Researcher: The binder covers a loop-rich surface of a CcdB family protein from Sphingomonas sp., together with the target's C-terminal helix.

Target sequence: MAQFDAVKLRSGEFVVVLQSDLVDYLPTRLVAPLVPIDEAPSKVDRLNPIVTIDGRQYLIAVHLAATVPARQIGPTEMMLRDYDFMIKAALDILISGF

Starting binder: SNNLESIIEDLYSILEELLEYLKKNGGSKENIQITEKMMDTLEELPKELEKGNDTEVRLVLIQIIISIPAIIQ

Predicted complex (target, then binder):
Amino acid sequence: MAQFDAVKLRSGEFVVVLQSDLVDYLPTRLVAPLVPIDEAPSKVDRLNPIVTIDGRQYLIAVHLAATVPARQIGPTEMMLRDYDFMIKAALDILISGF
Amino acid sequence: SNNLESIIEDLYSILEELLEYLKKNGGSKENIQITEKMMDTLEELPKELEKGNDTEVRLVLIQIIISIPAIIQ
């Protein structure tokens, strides 16, 4: 499993992996929720990139990023690496302010 | 960035002290290995900065920093 993979947690939640591959030996994974766009808040901005997975749109809730134990991560459902610049731009706003 | 290189150096020094503490005070083999791997990761980060991967470097630094409390306990 790699950075920017969309996975399902054992609890059933759909998330994107933010964990850097450079620290994949850590016992935890940094993840952000994937929220179907029809269930998302009415306001969407650069902190919440929109991605398409199997024809359905999801918002990446970067501001809700959290750590989970690595064993909570299921198999990869889809690789979102094509969105890496968009996801990293949202991370830049949150972490460094640009 | 000069700021990120300074943070990398400071964090490396903190991890050197942590590693010495763990070895002298019966730290778990797992925590010693994780600390050593984090130090190896920090040695790779200046190369990532030269590539312009500042966001990834910041993310790695954050992930290492947030892991330290668990290693201390």

How do they meet?

Modeller: Binder helix 2 lies against target Leu22, Tyr25 and Leu26. Helix 3 runs along the target's Gln19–Val23 loop and reaches Asp92 and Ile95 in its C-terminal helix. All structures and binding effects here are computed and would need experiments to confirm them.

Researcher: Each candidate mutates the working design, our best binder so far. I can only afford improvements. Does Arg58→Lys with Gln63→Asp qualify?

Modeller: It doesn't; predicted binding falls sharply. In helix 3, Arg58 rests on target Ile95, while Gln63 touches Gln19 and Val23 and hydrogen-bonds to the Ser20 backbone. The candidate has no reliable placement, so its contacts are unknown.

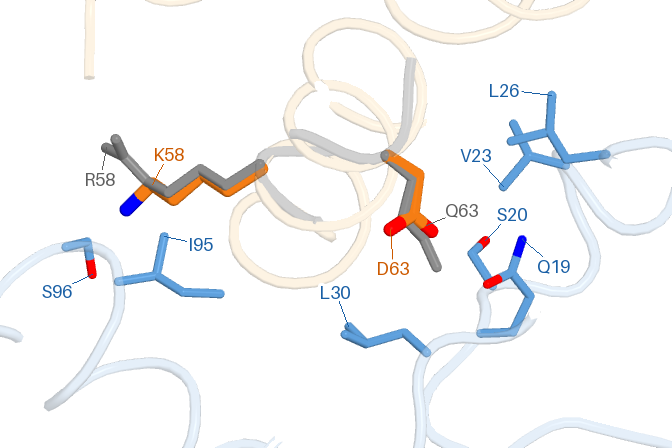
Gln63→Asp and Arg58→Lys overlaid on the earlier pose near target Ser20 and Ile95, with old side chains gray, new ones orange and target residues blue. The close-ups each come from a single predicted structure, whose polar contacts are dashed; the text follows the consensus of the predictions, so the two can differ.

Researcher: Would Lys37→Arg, Gln63→Asp and Ile66→Thr disrupt binding?

Modeller: Yes, severely, in the prediction. Lys37 in helix 2 holds target Tyr25 through packing and a backbone hydrogen bond, and Ile66 in helix 3 grazes Thr67. The mutated binder finds no dependable pose.

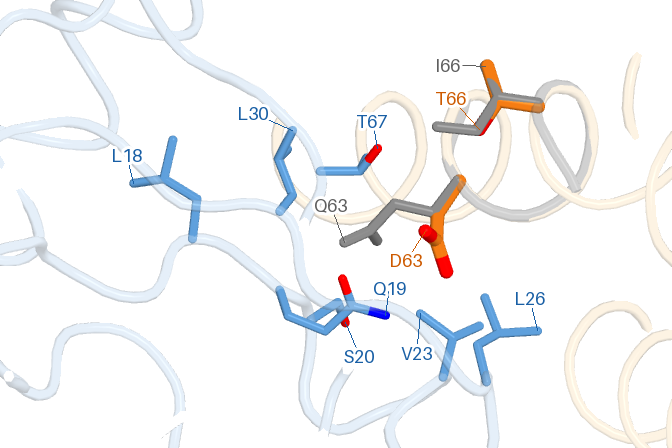
Gln63→Asp and Ile66→Thr overlaid on the earlier pose near target Ser20 and Thr67.

Researcher: Predict the consequence of just Lys37→Arg and Gln63→Asp.

Modeller: Probably much weaker engagement. The pose stays uncertain with Ile66 intact, so the threonine isn't needed to explain the previous loss.

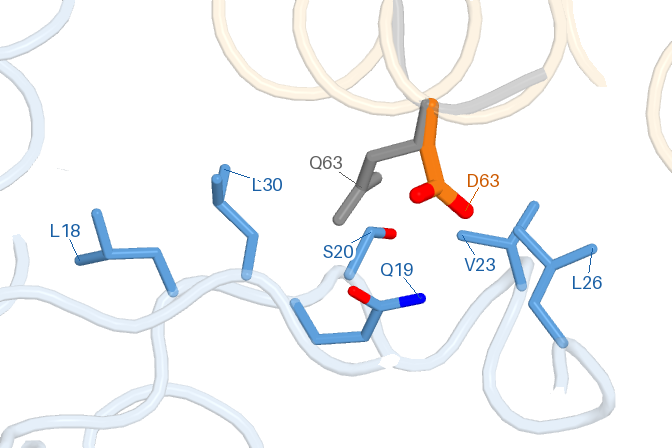
Gln63→Asp overlaid on the earlier pose near target Gln19, Ser20 and Val23.

Researcher: Does Glu48→Thr with Ile64→Leu earn a place in the budget?

Modeller: No, predicted binding drops. Position 48 in helix 2 still brushes target Leu22, and position 64 in helix 3 still meets Val23. Binder Thr41 loses its packing and hydrogen bond with Leu22, perhaps because helix 2 shifts.

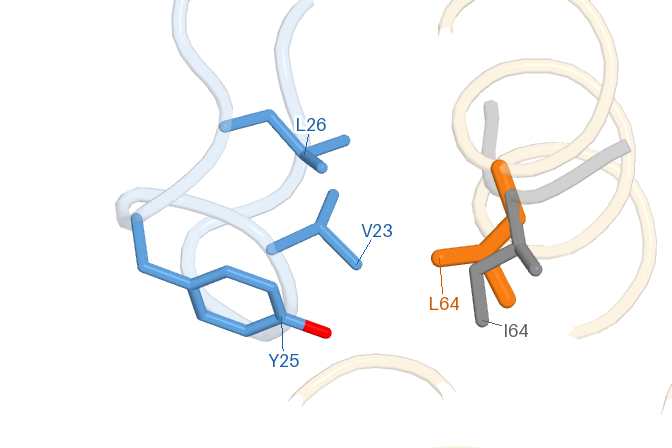
Ile64→Leu beside target Val23, Tyr25 and Leu26.

Researcher: Would Lys37→Arg, Gln63→Asp and Ala70→Tyr upset binding?

Modeller: Yes, predicted binding suffers badly. Ala70 in helix 3 has no stable target contact, and a ring there doesn't restore a trustworthy pose to the Arg37–Asp63 pair.

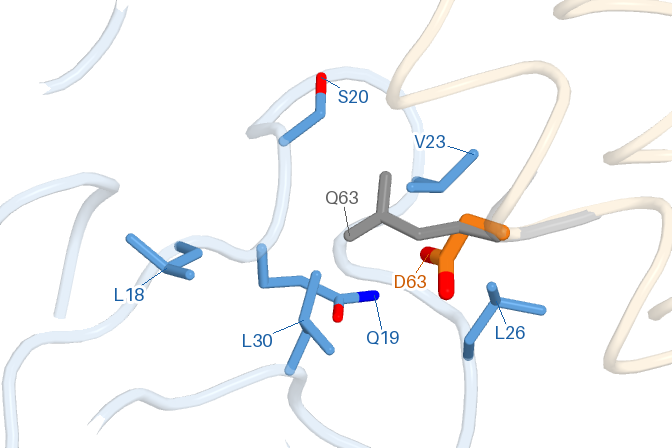
Gln63→Asp overlaid on the earlier pose near target Ser20, Val23 and Leu30.

Researcher: What do you predict for Lys37→Arg, Arg58→Lys and Gln63→Asp together?

Modeller: Probably stronger engagement, making this the working design. Arg37 and Asp63 keep their predecessors' contacts. Lys58 adds target Phe98 to Ile95, binder Ile62 also reaches Phe98, Ile66 settles against Thr67, and Glu56 forms a salt bridge with Lys88. Binder Met38 loses packing with Tyr25, and Thr41 releases Leu22.

A closer fit to the target's C-terminus may explain the gain. Yet Asp63 with either partner alone fares far worse, a dependence the contacts don't explain.

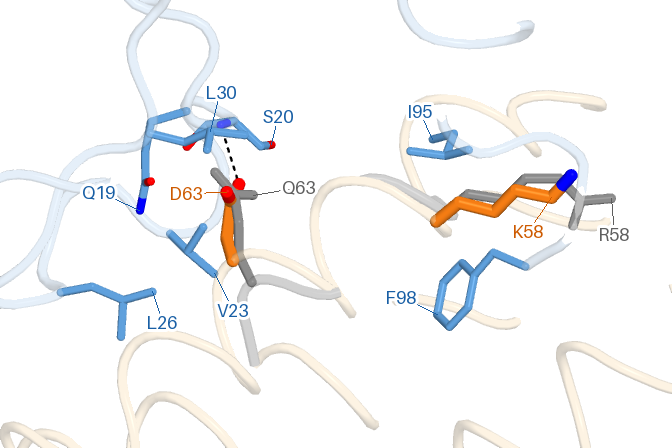
Gln63→Asp and Arg58→Lys near target Ser20, Ile95 and Phe98.

Researcher: Are Leu15→Asn, Ser67→Ala and Ala70→Tyr worth funding?

Modeller: They are; predicted binding rises, and all three carry forward. Position 15 in helix 1 stays off the interface. Ala67 meets target Leu26 as serine did, plausibly suiting that nonpolar neighbour better. Tyr70 turns a glancing contact with Thr28 into real packing. Binder Met38 regains Tyr25 packing and Lys58 hydrogen-bonds to Ser96, though Lys58 and Ile62 leave Phe98. No single mutation can claim the credit.

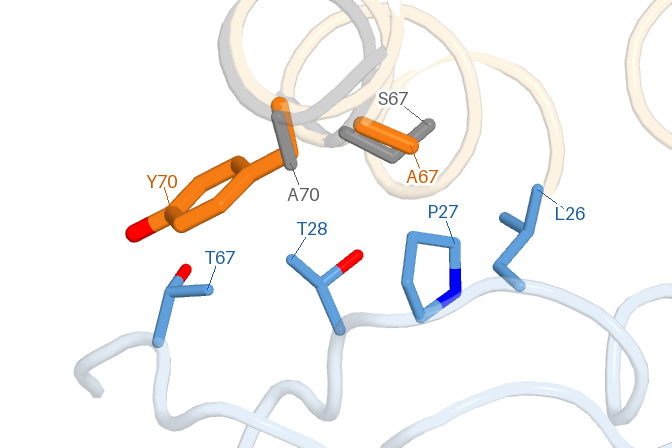
Ser67→Ala and Ala70→Tyr near target Leu26, Pro27 and Thr28.

Researcher: Would Asn3→Arg with Ile66→Thr disrupt binding?

Modeller: No, predicted binding improves, and both join the working design. Asn3 in helix 1 makes no lasting contact, whereas the longer arginine lies against target Phe98 and hydrogen-bonds to its backbone. Thr66 keeps isoleucine's packing on target Thr67 and adds a hydrogen bond, which its hydroxyl makes possible. Binder Lys58 and Ile62 return to Phe98, with Lys58 giving up Ser96. Either mutation could be responsible.

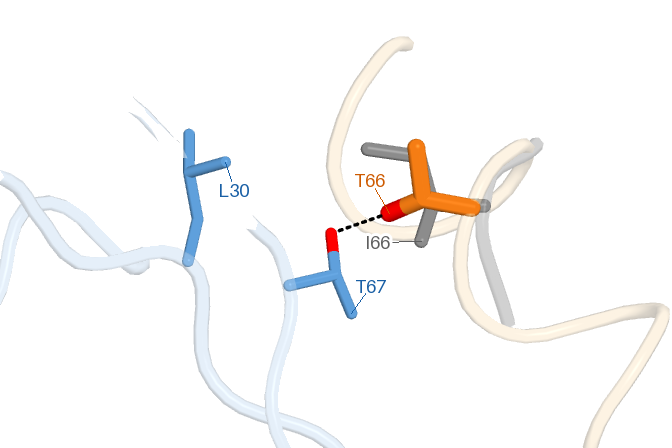
Ile66→Thr beside target Leu30 and Thr67.

Researcher: Predict the effect of Arg3→Ser and Asp63→Tyr.

Modeller: Probably far weaker engagement. Serine falls short of target Phe98. Tyr63 keeps aspartate's contacts and adds Leu30 and the Leu18 backbone, but binder Val60 and Ile64 lose Leu22 and Val23, and Thr66 loses its hydrogen bond. The ring may prop helix 3 away from the loop.

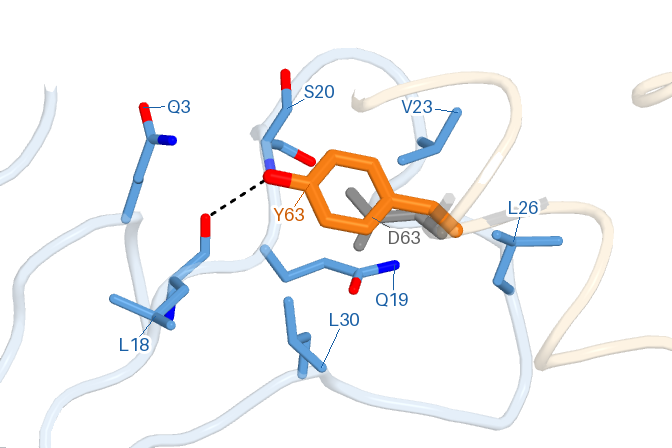
Asp63→Tyr among target Leu18, Ser20, Val23 and Leu30.

Researcher: Does Leu4→Ile with Leu59→Phe make the budget?

Modeller: It doesn't; predicted binding declines. Position 4 in helix 1 loses a faint touch on target Phe98. Leu59 in helix 3 sits loosely between the target's loop and helix, and phenylalanine presses on Lys88, Leu91 and Ile95. Binder Arg3 and Thr66 lose their hydrogen bonds, so filling that space may unsettle the fit elsewhere.

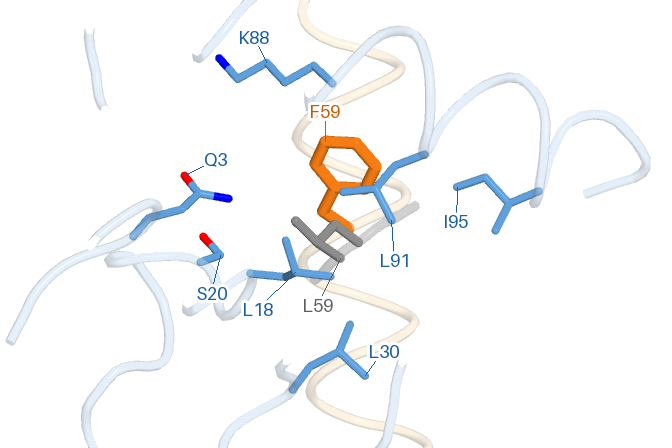
Leu59→Phe near target Lys88, Leu91 and Ile95.

Researcher: Would Ile62→Phe, Asp63→Leu and Ala67→Thr harm binding?

Modeller: Yes, the predicted loss is large. Phe62 abandons isoleucine's packing on target Ile95 and Phe98, and binder Lys58 also leaves Phe98. Leu63 gains Leu30, but its side chain cannot hydrogen-bond to the Ser20 backbone. Position 67 still meets Leu26. Losing both nonpolar and polar anchors probably hurts.

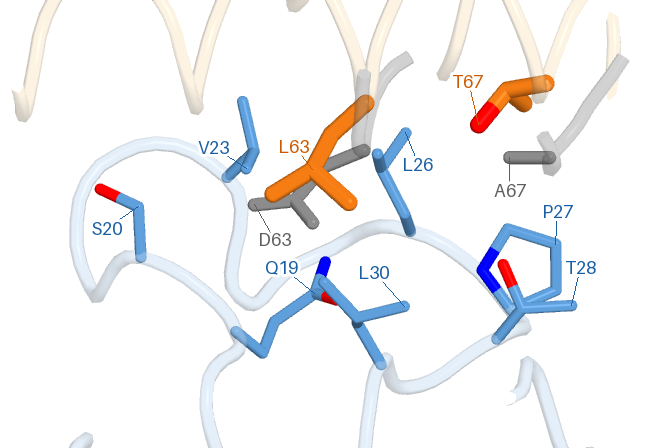
Asp63→Leu and Ala67→Thr near target Ser20, Leu26 and Leu30.

Researcher: What follows for engagement from Glu56→Thr and Leu61→Met?

Modeller: Probably no change, so neither is kept. In helix 3, Glu56 hydrogen-bonds to target Gln3 and Ser20 and pairs with Lys88, while threonine only skims Ser20 and Leu22. Position 61 stays out of contact. Binder Arg3 also loses its hydrogen bond, so these polar links appear dispensable here.

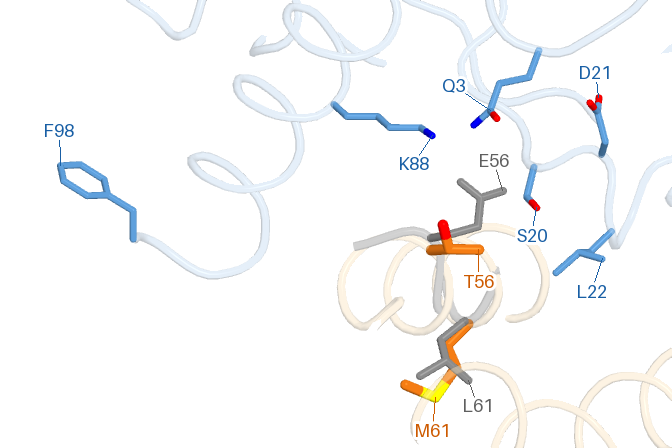
Glu56→Thr and Leu61→Met with target Gln3, Ser20, Lys88 and Phe98.

Researcher: Do Glu56→Gln, Thr66→Phe and Tyr70→Glu qualify as an improvement?

Modeller: No, predicted binding goes down. Neutral Gln56 keeps only the bond to target Gln3. Phe66 touches Thr67 without a hydrogen bond, and Glu70 exchanges Pro69 for Pro27 while retaining Thr28. Since losing Glu56 is tolerated in the previous candidate, I suspect positions 66 and 70.

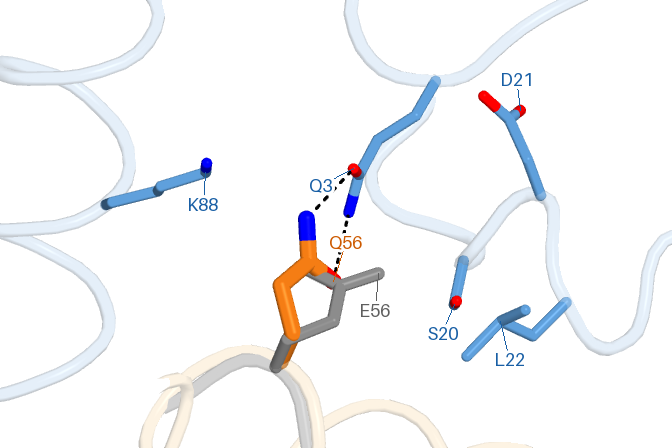
Glu56→Gln near target Gln3, Ser20 and Lys88.

Researcher: Would Lys58→Ile with Asp63→Leu disrupt binding?

Modeller: Yes, predicted binding weakens. The shorter Ile58 keeps target Ile95 but misses Phe98, and binder Ile62 loses both. Leu63 again trades the Ser20 hydrogen bond for extra packing, which apparently doesn't make up for these losses.

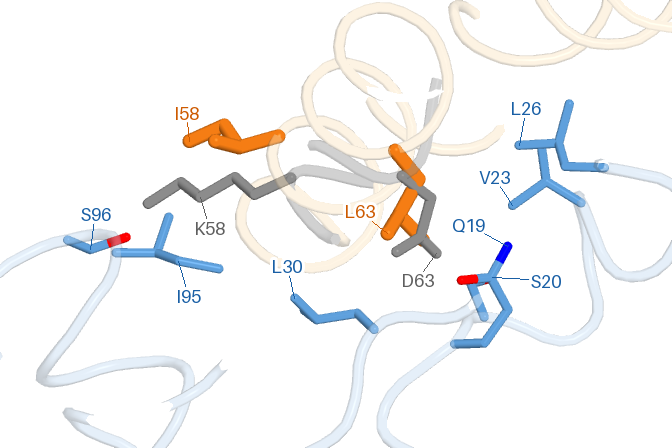
Asp63→Leu and Lys58→Ile near target Ser20, Leu30 and Ile95.

Researcher: Predict engagement with Thr41→Asn and Leu59→Ile.

Modeller: Probably about the same, so the working design stands. Asn41 preserves the hydrogen bond to target Tyr25 and adds packing there and on Val23. Ile59 settles on Leu91. Binder Lys58 gains a salt bridge with Asp92, but Ile62 leaves Phe98 and Arg3 loses its hydrogen bond. Gains and losses may cancel.

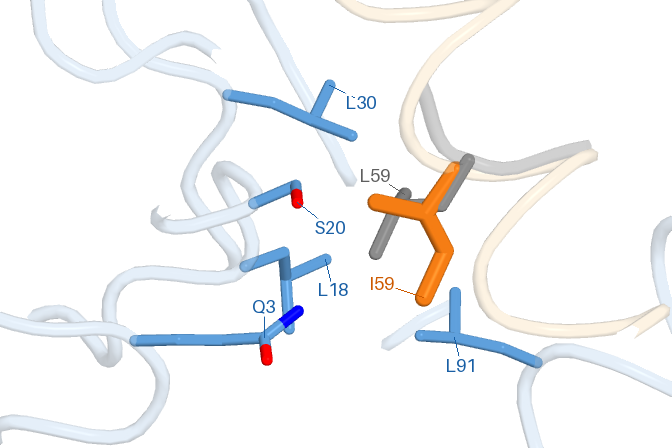
Leu59→Ile near target Leu18, Leu30 and Leu91.

Researcher: Would Arg3→Lys with Leu59→Arg justify the expense?

Modeller: No, predicted binding drops steeply. Lys3 scarcely reaches target Phe98. Arg59 forms a salt bridge with Asp92, but brings positive charge close to Lys88 and into a partly nonpolar site, which may outweigh it. Binder Lys58 also loses Ile95, and Thr66 its hydrogen bond.

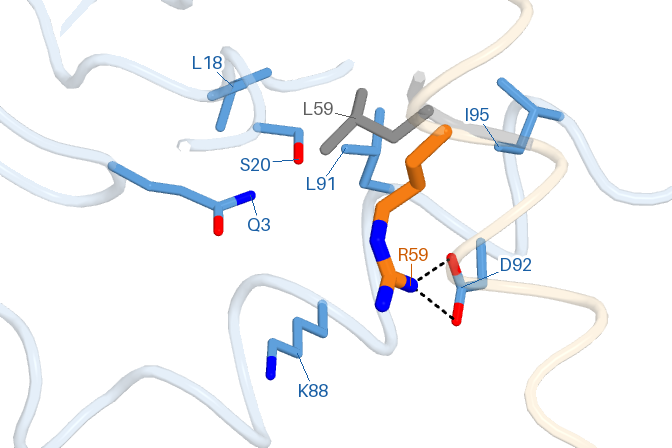
Leu59→Arg near target Lys88, Leu91 and Asp92.

Researcher: Would Arg37→Met, Glu56→Val and Tyr70→Ser disturb binding?

Modeller: Yes, greatly, according to the prediction. Met37 preserves both interactions with target Tyr25, as a backbone bond needs no particular side chain. Val56 sheds glutamate's polar links, and Ser70 only brushes Pro27 and Thr28. Binder Thr55 loses packing on Asp92. The missing ring may matter, but it isn't tested alone.

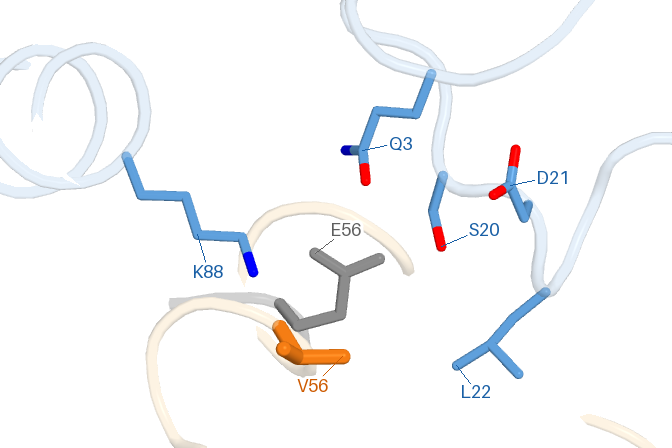
Glu56→Val near target Ser20, Leu22 and Lys88.

Researcher: What do you expect from Glu56→Gln, Lys58→Arg and Tyr70→Leu?

Modeller: Probably much weaker engagement. Gln56 again bonds only to target Gln3. Arg58 keeps Ile95 but swaps Phe98 for Ser96, and binder Ile62 loses Phe98 too. Leu70 meets Pro27 and Thr28 but misses Pro69. Loosening both ends of helix 3 may account for the drop.

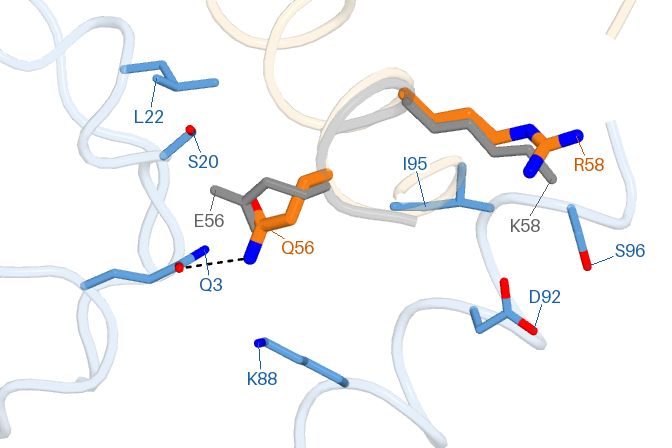
Glu56→Gln and Lys58→Arg near target Gln3, Ile95 and Ser96.

Researcher: Do Arg37→Ile, Val60→Trp and Tyr70→Val merit funding?

Modeller: They don't; predicted binding falls sharply, with no credible pose. Val60 in helix 3 rests against target Leu22, where tryptophan may be too bulky, but there are no new contacts to confirm that.

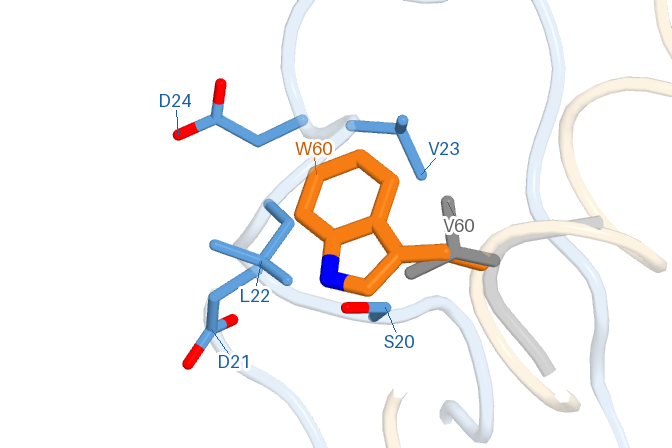
Val60→Trp overlaid on the earlier pose near target Asp21, Leu22 and Val23.

Researcher: Which design comes out best overall?

Modeller: The one carrying Asn3→Arg, Leu15→Asn, Lys37→Arg, Arg58→Lys, Gln63→Asp, Ile66→Thr, Ser67→Ala and Ala70→Tyr. Its interface is confidently modelled, and its predicted binding is far better than the starting binder's.

Final binder: SNRLESIIEDLYSINEELLEYLKKNGGSKENIQITERMMDTLEELPKELEKGNDTEVKLVLIDIITAIPYIIQ

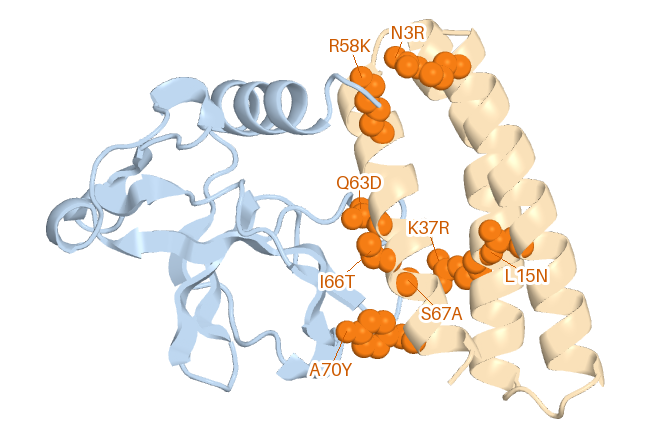
The final complex, with the target pale blue, the binder pale orange and side chains that differ from the start as orange spheres.

Researcher: What does this target want from a binder?

Modeller: The predictions favor compact nonpolar residues along helix 3: binder Val60, Ile64 and Ala67 against target Leu22, Val23 and Leu26, and Ile62 against Ile95 and Phe98. The long side chains of binder Lys58 and Arg3 also cover Phe98. Helix 2 holds target Tyr25 through positions 34, 37, 38 and 41, with threonine or asparagine supplying a hydrogen bond at 41.

They also favor small hydrogen-bonding residues: binder Thr55 at target Asp92, Thr66 at Thr67, and Asp63 at the Ser20 backbone, provided Arg37 and Lys58 accompany that aspartate. Binder Tyr70 spans target Thr28 and Pro69, while Glu56's polar links look less essential.

They argue against aromatic bulk at binder positions 59, 60, 62, 63 and 66, leucine at 63, positive charge at 59 and smaller residues at 70. Since these mutations all come in groups, each preference remains an inference.